Biochemist: Which surface of this PucR family transcriptional regulator does the 92-residue minibinder cover?

Target: MTFEDLPKNFITLPITTPGLAPDLVDLFFRETDRAADSLLLIPAGEDGIVPRDVGPIVIGGVDWRCPDPERERTLRHLAQLGIPKAIVAFGSERWIAPHVLRRWRDTAATQFTAGGTEVVGVFVANMSEVVDISVGPIPVLRAA

Starting binder: MKKKLFYITKYQTSNPKILRALVEFLLDEALKENDIEEVRIKFRALDPKAKEEDIEELKKLRDEIKEKYKDKFKEFEDRGVKVSVIVVDEED

Predicted complex (target, then binder):
């Protein structure tokens, strides 16, 4: 399913709506941002609605292999924004290595929980696909 | 030479407390880096079919950010780093 399949009123639906999160990631995570090695944060209130006053945030130029303190500091700052619920996505032109993705997912879970944010879903995206990596082992991601 | 970008794409927002905290943090982290070529802050409408009113709100926000952090932007410019704060009002 792509962002083109979203209903016209999608912004009024909770991000917890089954099947919605990957389509929101696909919509908001533009290809140029994915190619720039970016972190996407889609915020939502306690009701799961993306607020008009804090829309999606993309931070580009991320070094996925940065030292642990830098990764922790970046995600801690996002976790301190006071966002009740969030979708988190990592974007790149080529697939990020599974052990690197695991570190970013695990750090995001730790920092957001500490900051009081419920992480509704975690995704990874390349130029053509959005893949759910919320739980379990990181799957083997096929080259396109 | 490696190209390094720090940028923020922020969809539609008028919450200055959250925006200030995020932008200030990222600018301060970028100032610590020596190999940055460009710092870019992009504002984009939440709705892909944004109304003209939404775009004008983003332009006001752009101008506020340019003024508020002008001293940090000057530090980047003095180092030869390209700085831009833009509103994206079309498909790219």
């Amino acid at each position: 399913m792509t962002f083109e399949d979203l209903p016209k009123n999608f912004i009024t639906l909770p991000i917890t709506t089954p099947g919605l999160a990957p389509d929101l990631v696909d919509l908001f995570f533009r290809e140029t941002d994915r190619a720039a090695d970016s972190l996407l944060l889609i915020p939502a209130g306690e009701d799961g609605i993306v607020p008009r006053d804090v829309g999606p945030i993309v931070i580009g130029g991320v070094d996925w292999r940065c030292p642990d303190p830098e990764r922790e500091r970046t995600l801690r700052h996002l976790a301190q924004l006071g966002i009740p619920k969030a979708i988190v996505a990592f974007g790149s032109e080529r697939w990020i290595a599974p052990h690197v993705l695991r570190r970013w997912r695990d750090t995001a879970a730790t920092q957001f929980t500490a900051g009081g944010t419920e992480v509704v879903g975690v995704f990874v995206a390349n130029m053509s696909e959005v893949v759910d990596i919320s739980v379990g082992p990181i799957p083997v991601l096929r080259a396109a | 030479m490696k190209k390094k970008l720090f940028y923020i794409t922020k969809y539609q927002t008028s919450n200055p407390k959250i925006l200030r905290a995020l932008v200030e943090f990222l600018l301060d982290e970028a100032l610590k880096e020596n190999d940055i070529e460009e710092v870019r802050i992009k504002f984009r409408a939440l709705d892909p079919k944004a109304k003209e009113e939404d775009i004008e709100e983003l332009k006001k926000l752009r101008d506020e950010i340019k003024e508020k952090y002008k001293d940090k932007f000057k530090e980047f410019e003095d180092r030869g780093v390209k700085v831009s704060v833009i509103v994206v009002d079309e498909e790219d």

Structural biologist: It covers an exposed strand, target Gly55 to Gly60, and its surroundings. The binder's first strand pairs with it, while the binder's first helix lies against the target helix bearing Arg73 and His77. All structures and shifts in binding here are computed predictions, unconfirmed by experiment.

Biochemist: Each variant builds on the best design so far, the parent. What about p.Tyr11Lys with p.Phe25Leu?

Structural biologist: Binder Tyr11, in the first strand, grazes target Gly55 and Pro56; helical Phe25 rests on target Arg73, Thr74 and His77. The variant ranks far lower, with no reliable pose. Losing either aromatic ring could be responsible.

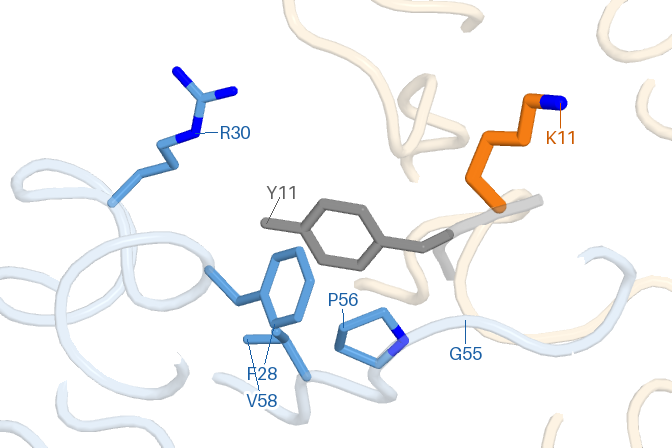
Binder p.Tyr11Lys near target Phe28 and Pro56, with the old side chain gray, the new orange and target residues blue. These views use one predicted model apiece and draw its polar contacts as dashes; the text counts only contacts that most of the models share.

Biochemist: And p.Arg44Gln, in the second strand?

Structural biologist: Binder Arg44 lies against target Arg30, positive beside positive. The mutation is expected to hurt. The binder's placement becomes uncertain, so contacts cannot explain why removing an apparent repulsion costs something.

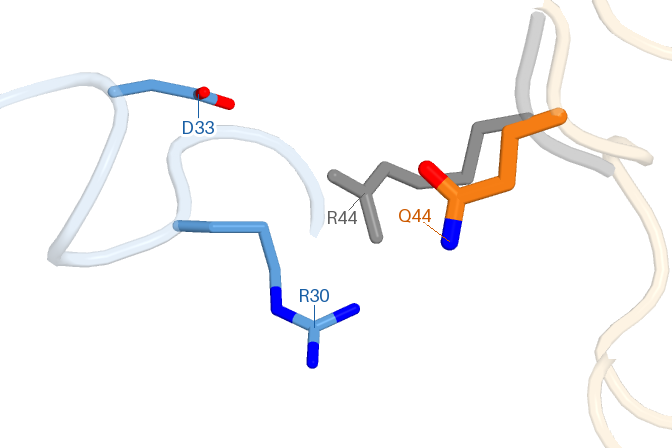
Binder p.Arg44Gln near target Arg30 and Asp33.

Biochemist: What if p.Thr9Leu accompanies p.Arg44Gln?

Structural biologist: Binder Thr9 touches target Val58 and pairs with its backbone, while Arg44 neighbors target Arg30. This ranks lower, again without a dependable pose. Since p.Arg44Gln alone does likewise, leucine's part is unclear.

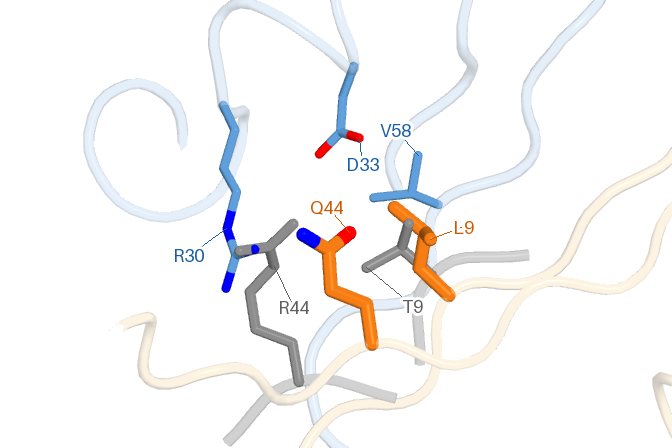
Binder p.Thr9Leu and p.Arg44Gln near target Val58, Arg30 and Asp33.

Biochemist: How about p.Tyr7Asp with p.Glu91Val?

Structural biologist: Binder Tyr7, in the first strand, hydrogen-bonds to target Asp33 and Ser38, rests on Ala36 and pairs with Gly60. Binder Glu91, in the tail, skims target Arg30. The variant is far less likely to bind, by the model, and has no convincing placement. Aspartate plausibly sacrifices packing and repels target Asp33, though neither mutation is isolated.

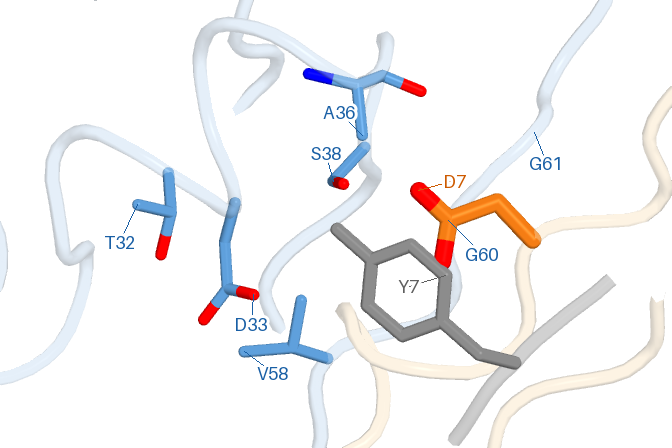
Binder p.Tyr7Asp, overlaid on the parent's pose, near target Asp33, Ala36 and Ser38.

Biochemist: And the loop mutations p.Gln12Ser and p.Glu33Lys?

Structural biologist: Binder Gln12 shares a backbone hydrogen bond with target Gly55, and binder Glu33 sits near the similarly negative target Glu70. The variant ranks far higher and becomes the parent. Ser12 hydrogen-bonds to the target's Arg52 backbone, and Lys33 forms a salt bridge with target Glu70. The loop's new anchor, the switch from repulsion to attraction, or both may contribute.

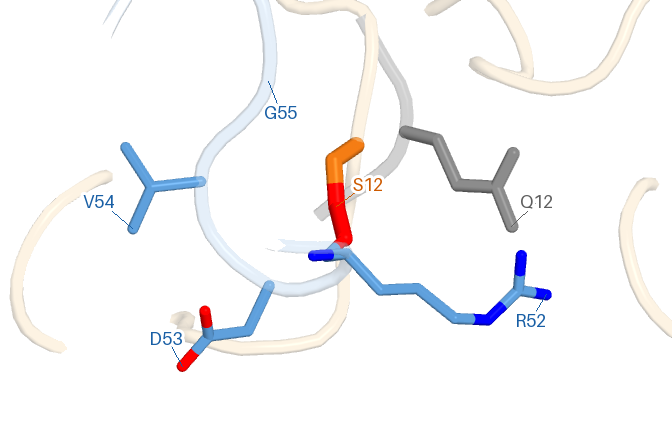
Binder p.Gln12Ser beside target Arg52 through Gly55.

Biochemist: What does p.Thr9Val do?

Structural biologist: Binder Thr9 pairs with the backbone of target Val58. The ranking is about unchanged, so the parent stays. Valine keeps the pairing and leans on Val58; its branched shape, resembling threonine's, probably suits the strand here.

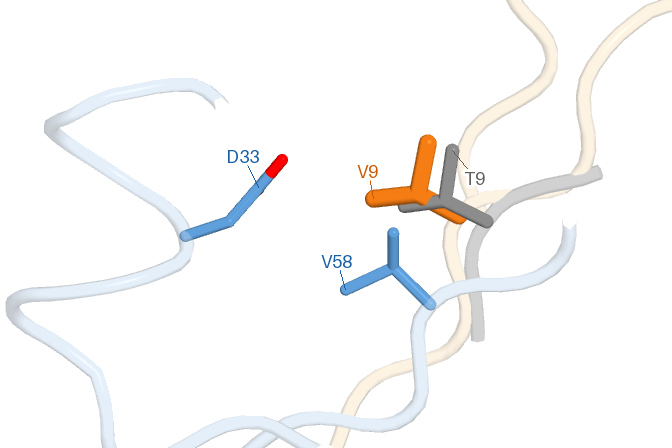
Binder p.Thr9Val near target Asp33 and Val58.

Biochemist: And p.Ile18His with p.Ala21Pro, in the first helix?

Structural biologist: Binder Ile18 rests on target Val54, and Ala21 brushes target His77. The variant ranks about level and is not kept. His18 retains the Val54 contact, while Pro21 has no stable partner. Binder Leu22 gains target His77 and Leu78, but binder Asn15 releases target Asp53 and Val54, perhaps an even trade.

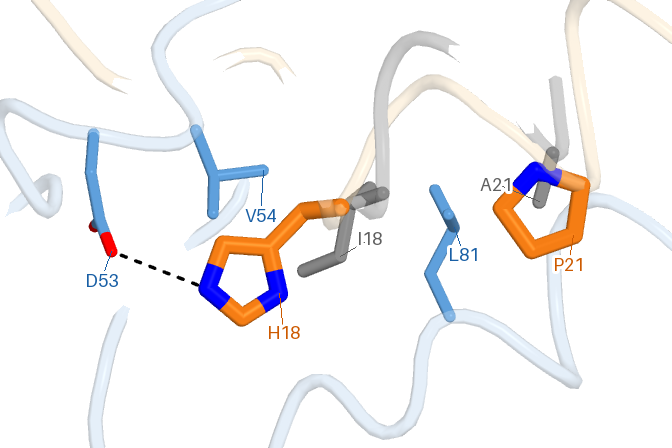
Binder p.Ile18His and p.Ala21Pro near target Asp53, Val54 and Leu81.

Biochemist: What about p.Arg20Glu, in the same helix?

Structural biologist: Binder Arg20 has no lasting contact with the target. The variant is far more likely to bind, by the model, and becomes the parent. Glu20 has no lasting contact either. Elsewhere, binder Lys10 gains a hydrogen bond to the target's Val54 backbone, and binder Leu26 leaves target Ile59. These shifts don't clearly explain the gain; altered overall charge or helix stability might.

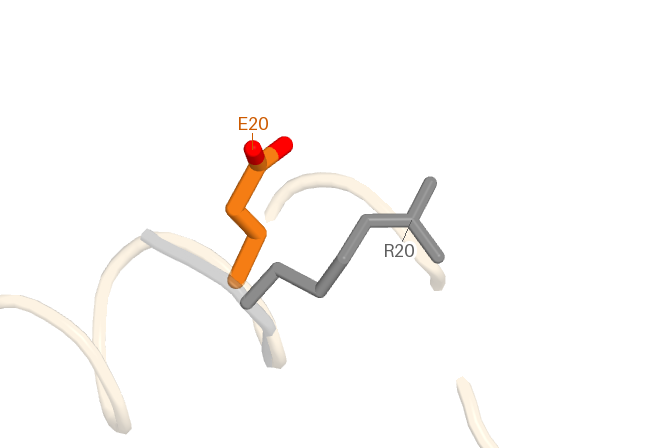
Binder p.Arg20Glu, with no target residue near enough to show.

Biochemist: And p.Asn15Arg with p.Lys49Gln, both in loops?

Structural biologist: Binder Asn15 nestles against target Asp53, making backbone and side-chain hydrogen bonds; binder Lys49 has no regular partner. The pair is expected to hurt. Neither replacement holds onto the target. Although arginine could attract aspartate, short asparagine probably fits this loop better, but the mutations aren't separated.

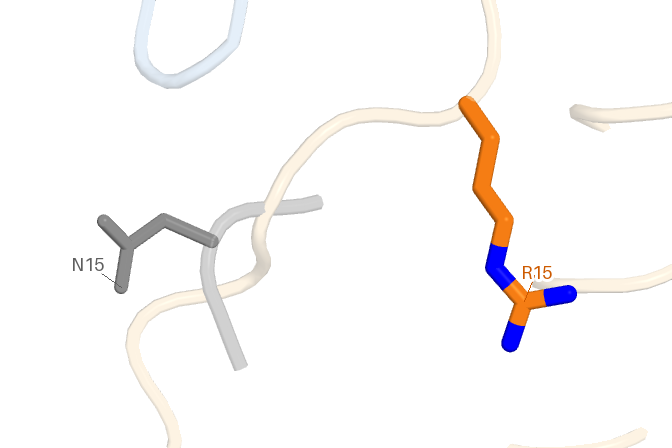
Binder p.Asn15Arg, with the parent overlaid on the new pose and no target residue near enough to show.

Biochemist: What happens with p.Tyr7Phe?

Structural biologist: Binder Tyr7 lies against target Asp33, Ala36 and Gly60, hydrogen-bonding to Asp33 and Ser38. The variant ranks lower. Phenylalanine preserves the packing and backbone pairing but loses those side-chain hydrogen bonds, suggesting that this partly polar site wants the hydroxyl.

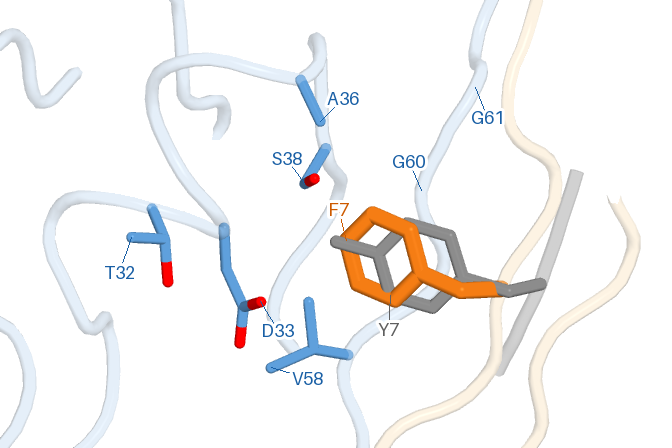
Binder p.Tyr7Phe near target Asp33, Ser38 and Gly60.

Biochemist: And p.Ala21Ser?

Structural biologist: The backbone of binder Ala21 hydrogen-bonds to target His77. The variant is about as likely to bind, by the model, so alanine stays. Serine adds a side-chain hydrogen bond to that histidine, which may merely replace one with water.

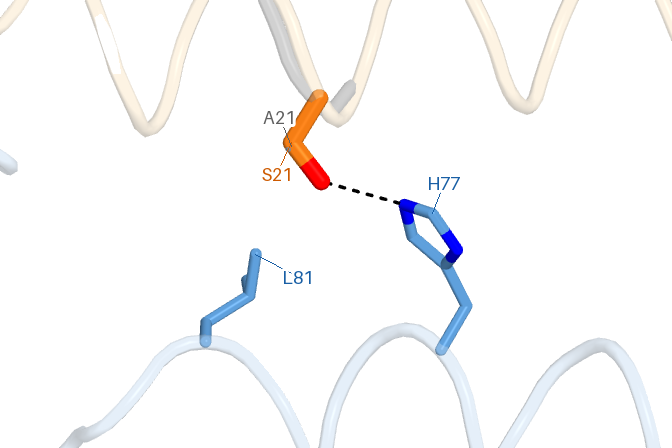
Binder p.Ala21Ser near target His77 and Leu81.

Biochemist: How does p.Thr9Val fare in the current parent?

Structural biologist: Binder Thr9 now both pairs with and presses against target Val58. Here the mutation is expected to hurt. Valine keeps both interactions, and the binder's helix even gains packing, so contacts don't explain it. A substitution tolerated in one parent can apparently be costly in another.

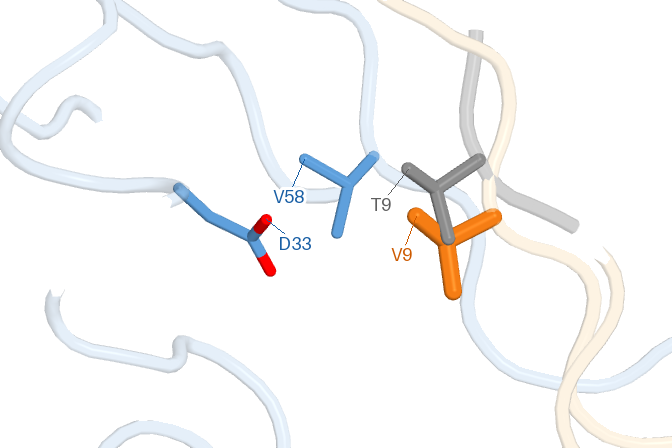
Binder p.Thr9Val beside target Val58 and Asp33.

Biochemist: What about p.Asp92Asn, at the C-terminus?

Structural biologist: Binder Asp92 only grazes target Thr32. The ranking hardly moves, and the parent stays. Asn92 settles against Thr32 and hydrogen-bonds to it through its own backbone, but contacts from a presumably mobile tail may be worth little.

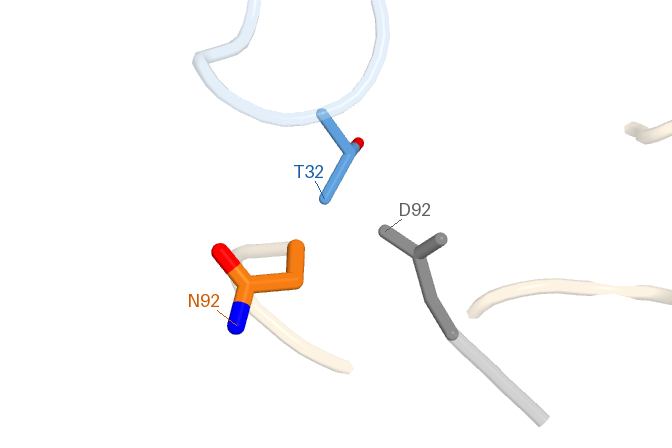
Binder p.Asp92Asn near target Thr32, with the parent overlaid on the new pose.

Biochemist: And p.Ser12Arg?

Structural biologist: Binder Ser12 hydrogen-bonds to the backbone of target Arg52. The variant ranks far lower. Arginine loses that bond and merely skims target Arg52 through Gly55. It is probably too long for this turn, and its charge may be unwelcome beside Arg52.

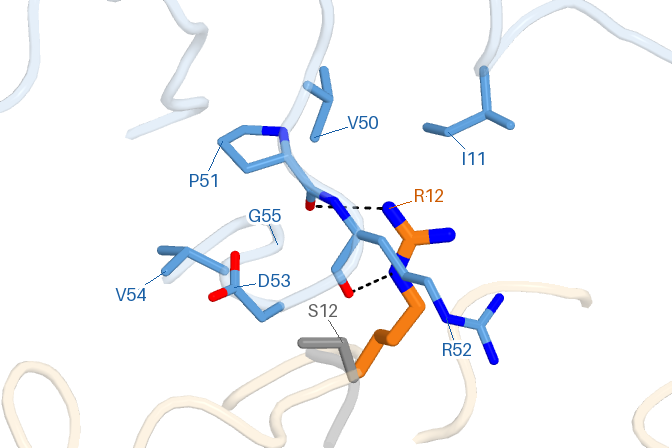
Binder p.Ser12Arg beside target Val50 through Gly55.

Biochemist: What does p.Tyr11Leu do?

Structural biologist: In this parent, binder Tyr11 lies against target Phe28 and Pro56, hydrogen-bonds to the Phe28 backbone and pairs with Pro56. The variant is far less likely to bind, by the model. Leu11 keeps no stable contact, probably because it lacks tyrosine's reach, flat ring and hydroxyl.

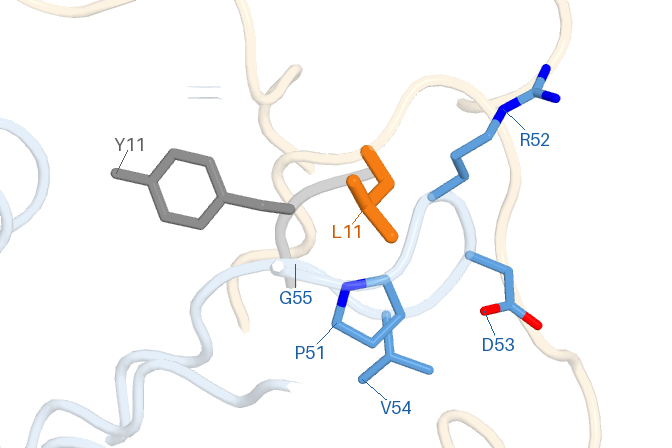
Binder p.Tyr11Leu near target Pro51 through Gly55, with the parent overlaid on the new pose.

Biochemist: And p.Lys32Leu, in the first helix?

Structural biologist: Binder Lys32 sits near another positive charge, target Arg73. The mutation is expected to make little difference and is not kept. Leucine removes the charge but scarcely reaches Arg73, suggesting that the repulsion is mild.

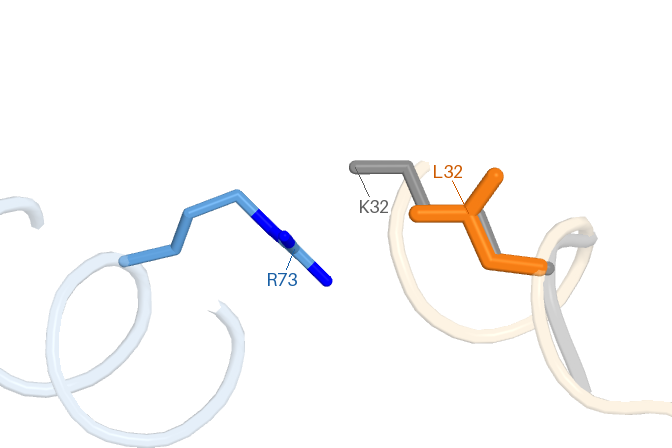
Binder p.Lys32Leu near target Arg73.

Biochemist: How about p.Lys10Gln with p.Thr13Ser?

Structural biologist: Binder Lys10, in the first strand, hydrogen-bonds to the target's Val54 backbone; Thr13, in the following loop, has no consistent partner. The variant ranks higher and becomes the parent. Gln10 bonds to the target's Gly55 backbone, and Ser13 brushes target Asp53. Binder Tyr11 gains backbone pairing with target Gly55, while binder Leu46 leaves target Pro56. Extended strand pairing may be the reason, though neither mutation can be credited alone.

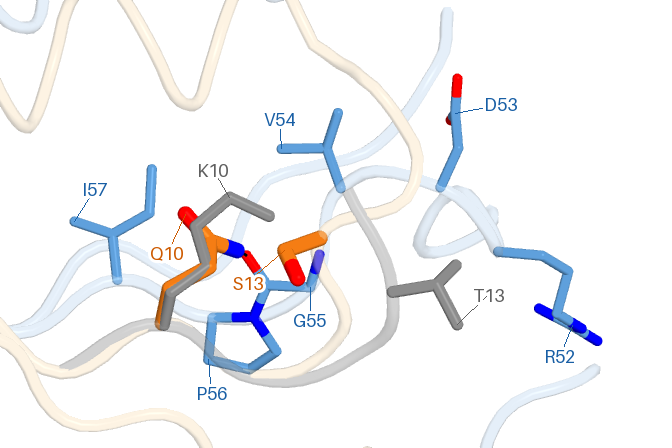
Binder p.Lys10Gln and p.Thr13Ser along target Arg52 through Ile57.

Biochemist: And p.Tyr11Leu with p.Leu46Phe?

Structural biologist: Binder Tyr11 touches and hydrogen-bonds to target Phe28, Gly55 and Pro56; binder Leu46, in a loop, also meets Phe28. The pair is expected to hurt greatly. Phe46 spreads across target Ile11, Phe28, Val50 and Pro56. Leu11 still touches target Phe28 and Pro56 but loses the hydrogen bonds to Phe28 and Gly55, and binder Gln10 loses its bond too. Extra hydrophobic contact apparently cannot replace the tyrosine, although phenylalanine's own effect is unknown.

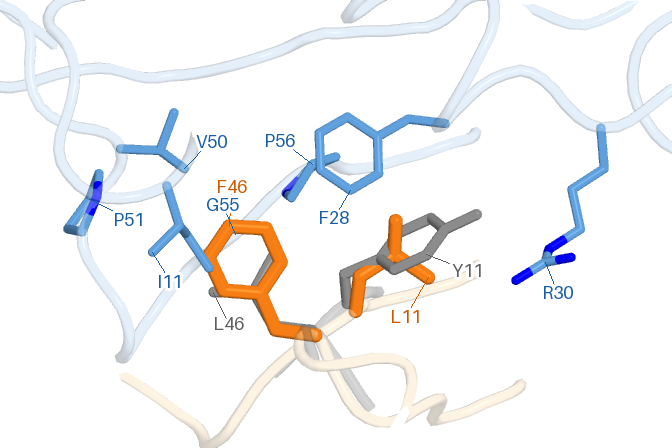
Binder p.Tyr11Leu and p.Leu46Phe near target Ile11, Phe28, Val50 and Pro56.

Biochemist: Which design comes out best overall?

Structural biologist: The one carrying p.Lys10Gln, p.Gln12Ser, p.Thr13Ser, p.Arg20Glu and p.Glu33Lys. It ranks far higher than the start, with a confidently predicted interface.

Its sequence: MKKKLFYITQYSSSNPKILEALVEFLLDEALKKNDIEEVRIKFRALDPKAKEEDIEELKKLRDEIKEKYKDKFKEFEDRGVKVSVIVVDEED

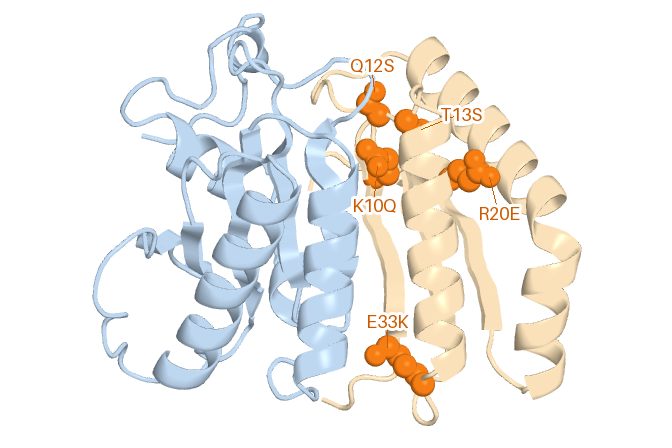
The whole final complex, with the target pale blue, the binder pale orange and side chains that differ from the start as orange spheres.

Biochemist: So what does this target want from a binder?

Structural biologist: The predictions favor a strand paired along target Gly55 to Gly60, with tyrosines at binder positions 7 and 11 supplying both rings and hydroxyls: the first toward target Asp33 and Ser38, the second toward target Phe28. Between them, threonine is the safer choice at 9, and glutamine at 10 is favored together with serine at 13. Short polar residues, binder Ser12 and Asn15, suit the target's Arg52 and Asp53 loop.

Along the binder's helix, hydrophobic Ile18, Leu22 and Phe25 cover target Val54, Ile57, Ile59 and His77. Binder Glu29, Lys33 and Lys42 complement target Arg73, Glu70 and Asp33, respectively. Glutamate is favored at binder position 20, despite lying outside the interface.

The predictions argue against replacing either tyrosine, putting arginine at 12 or probably 15, and trading binder Arg44 for glutamine. Extra hydrogen bonds at binder positions 21 and 92 offer little expected benefit.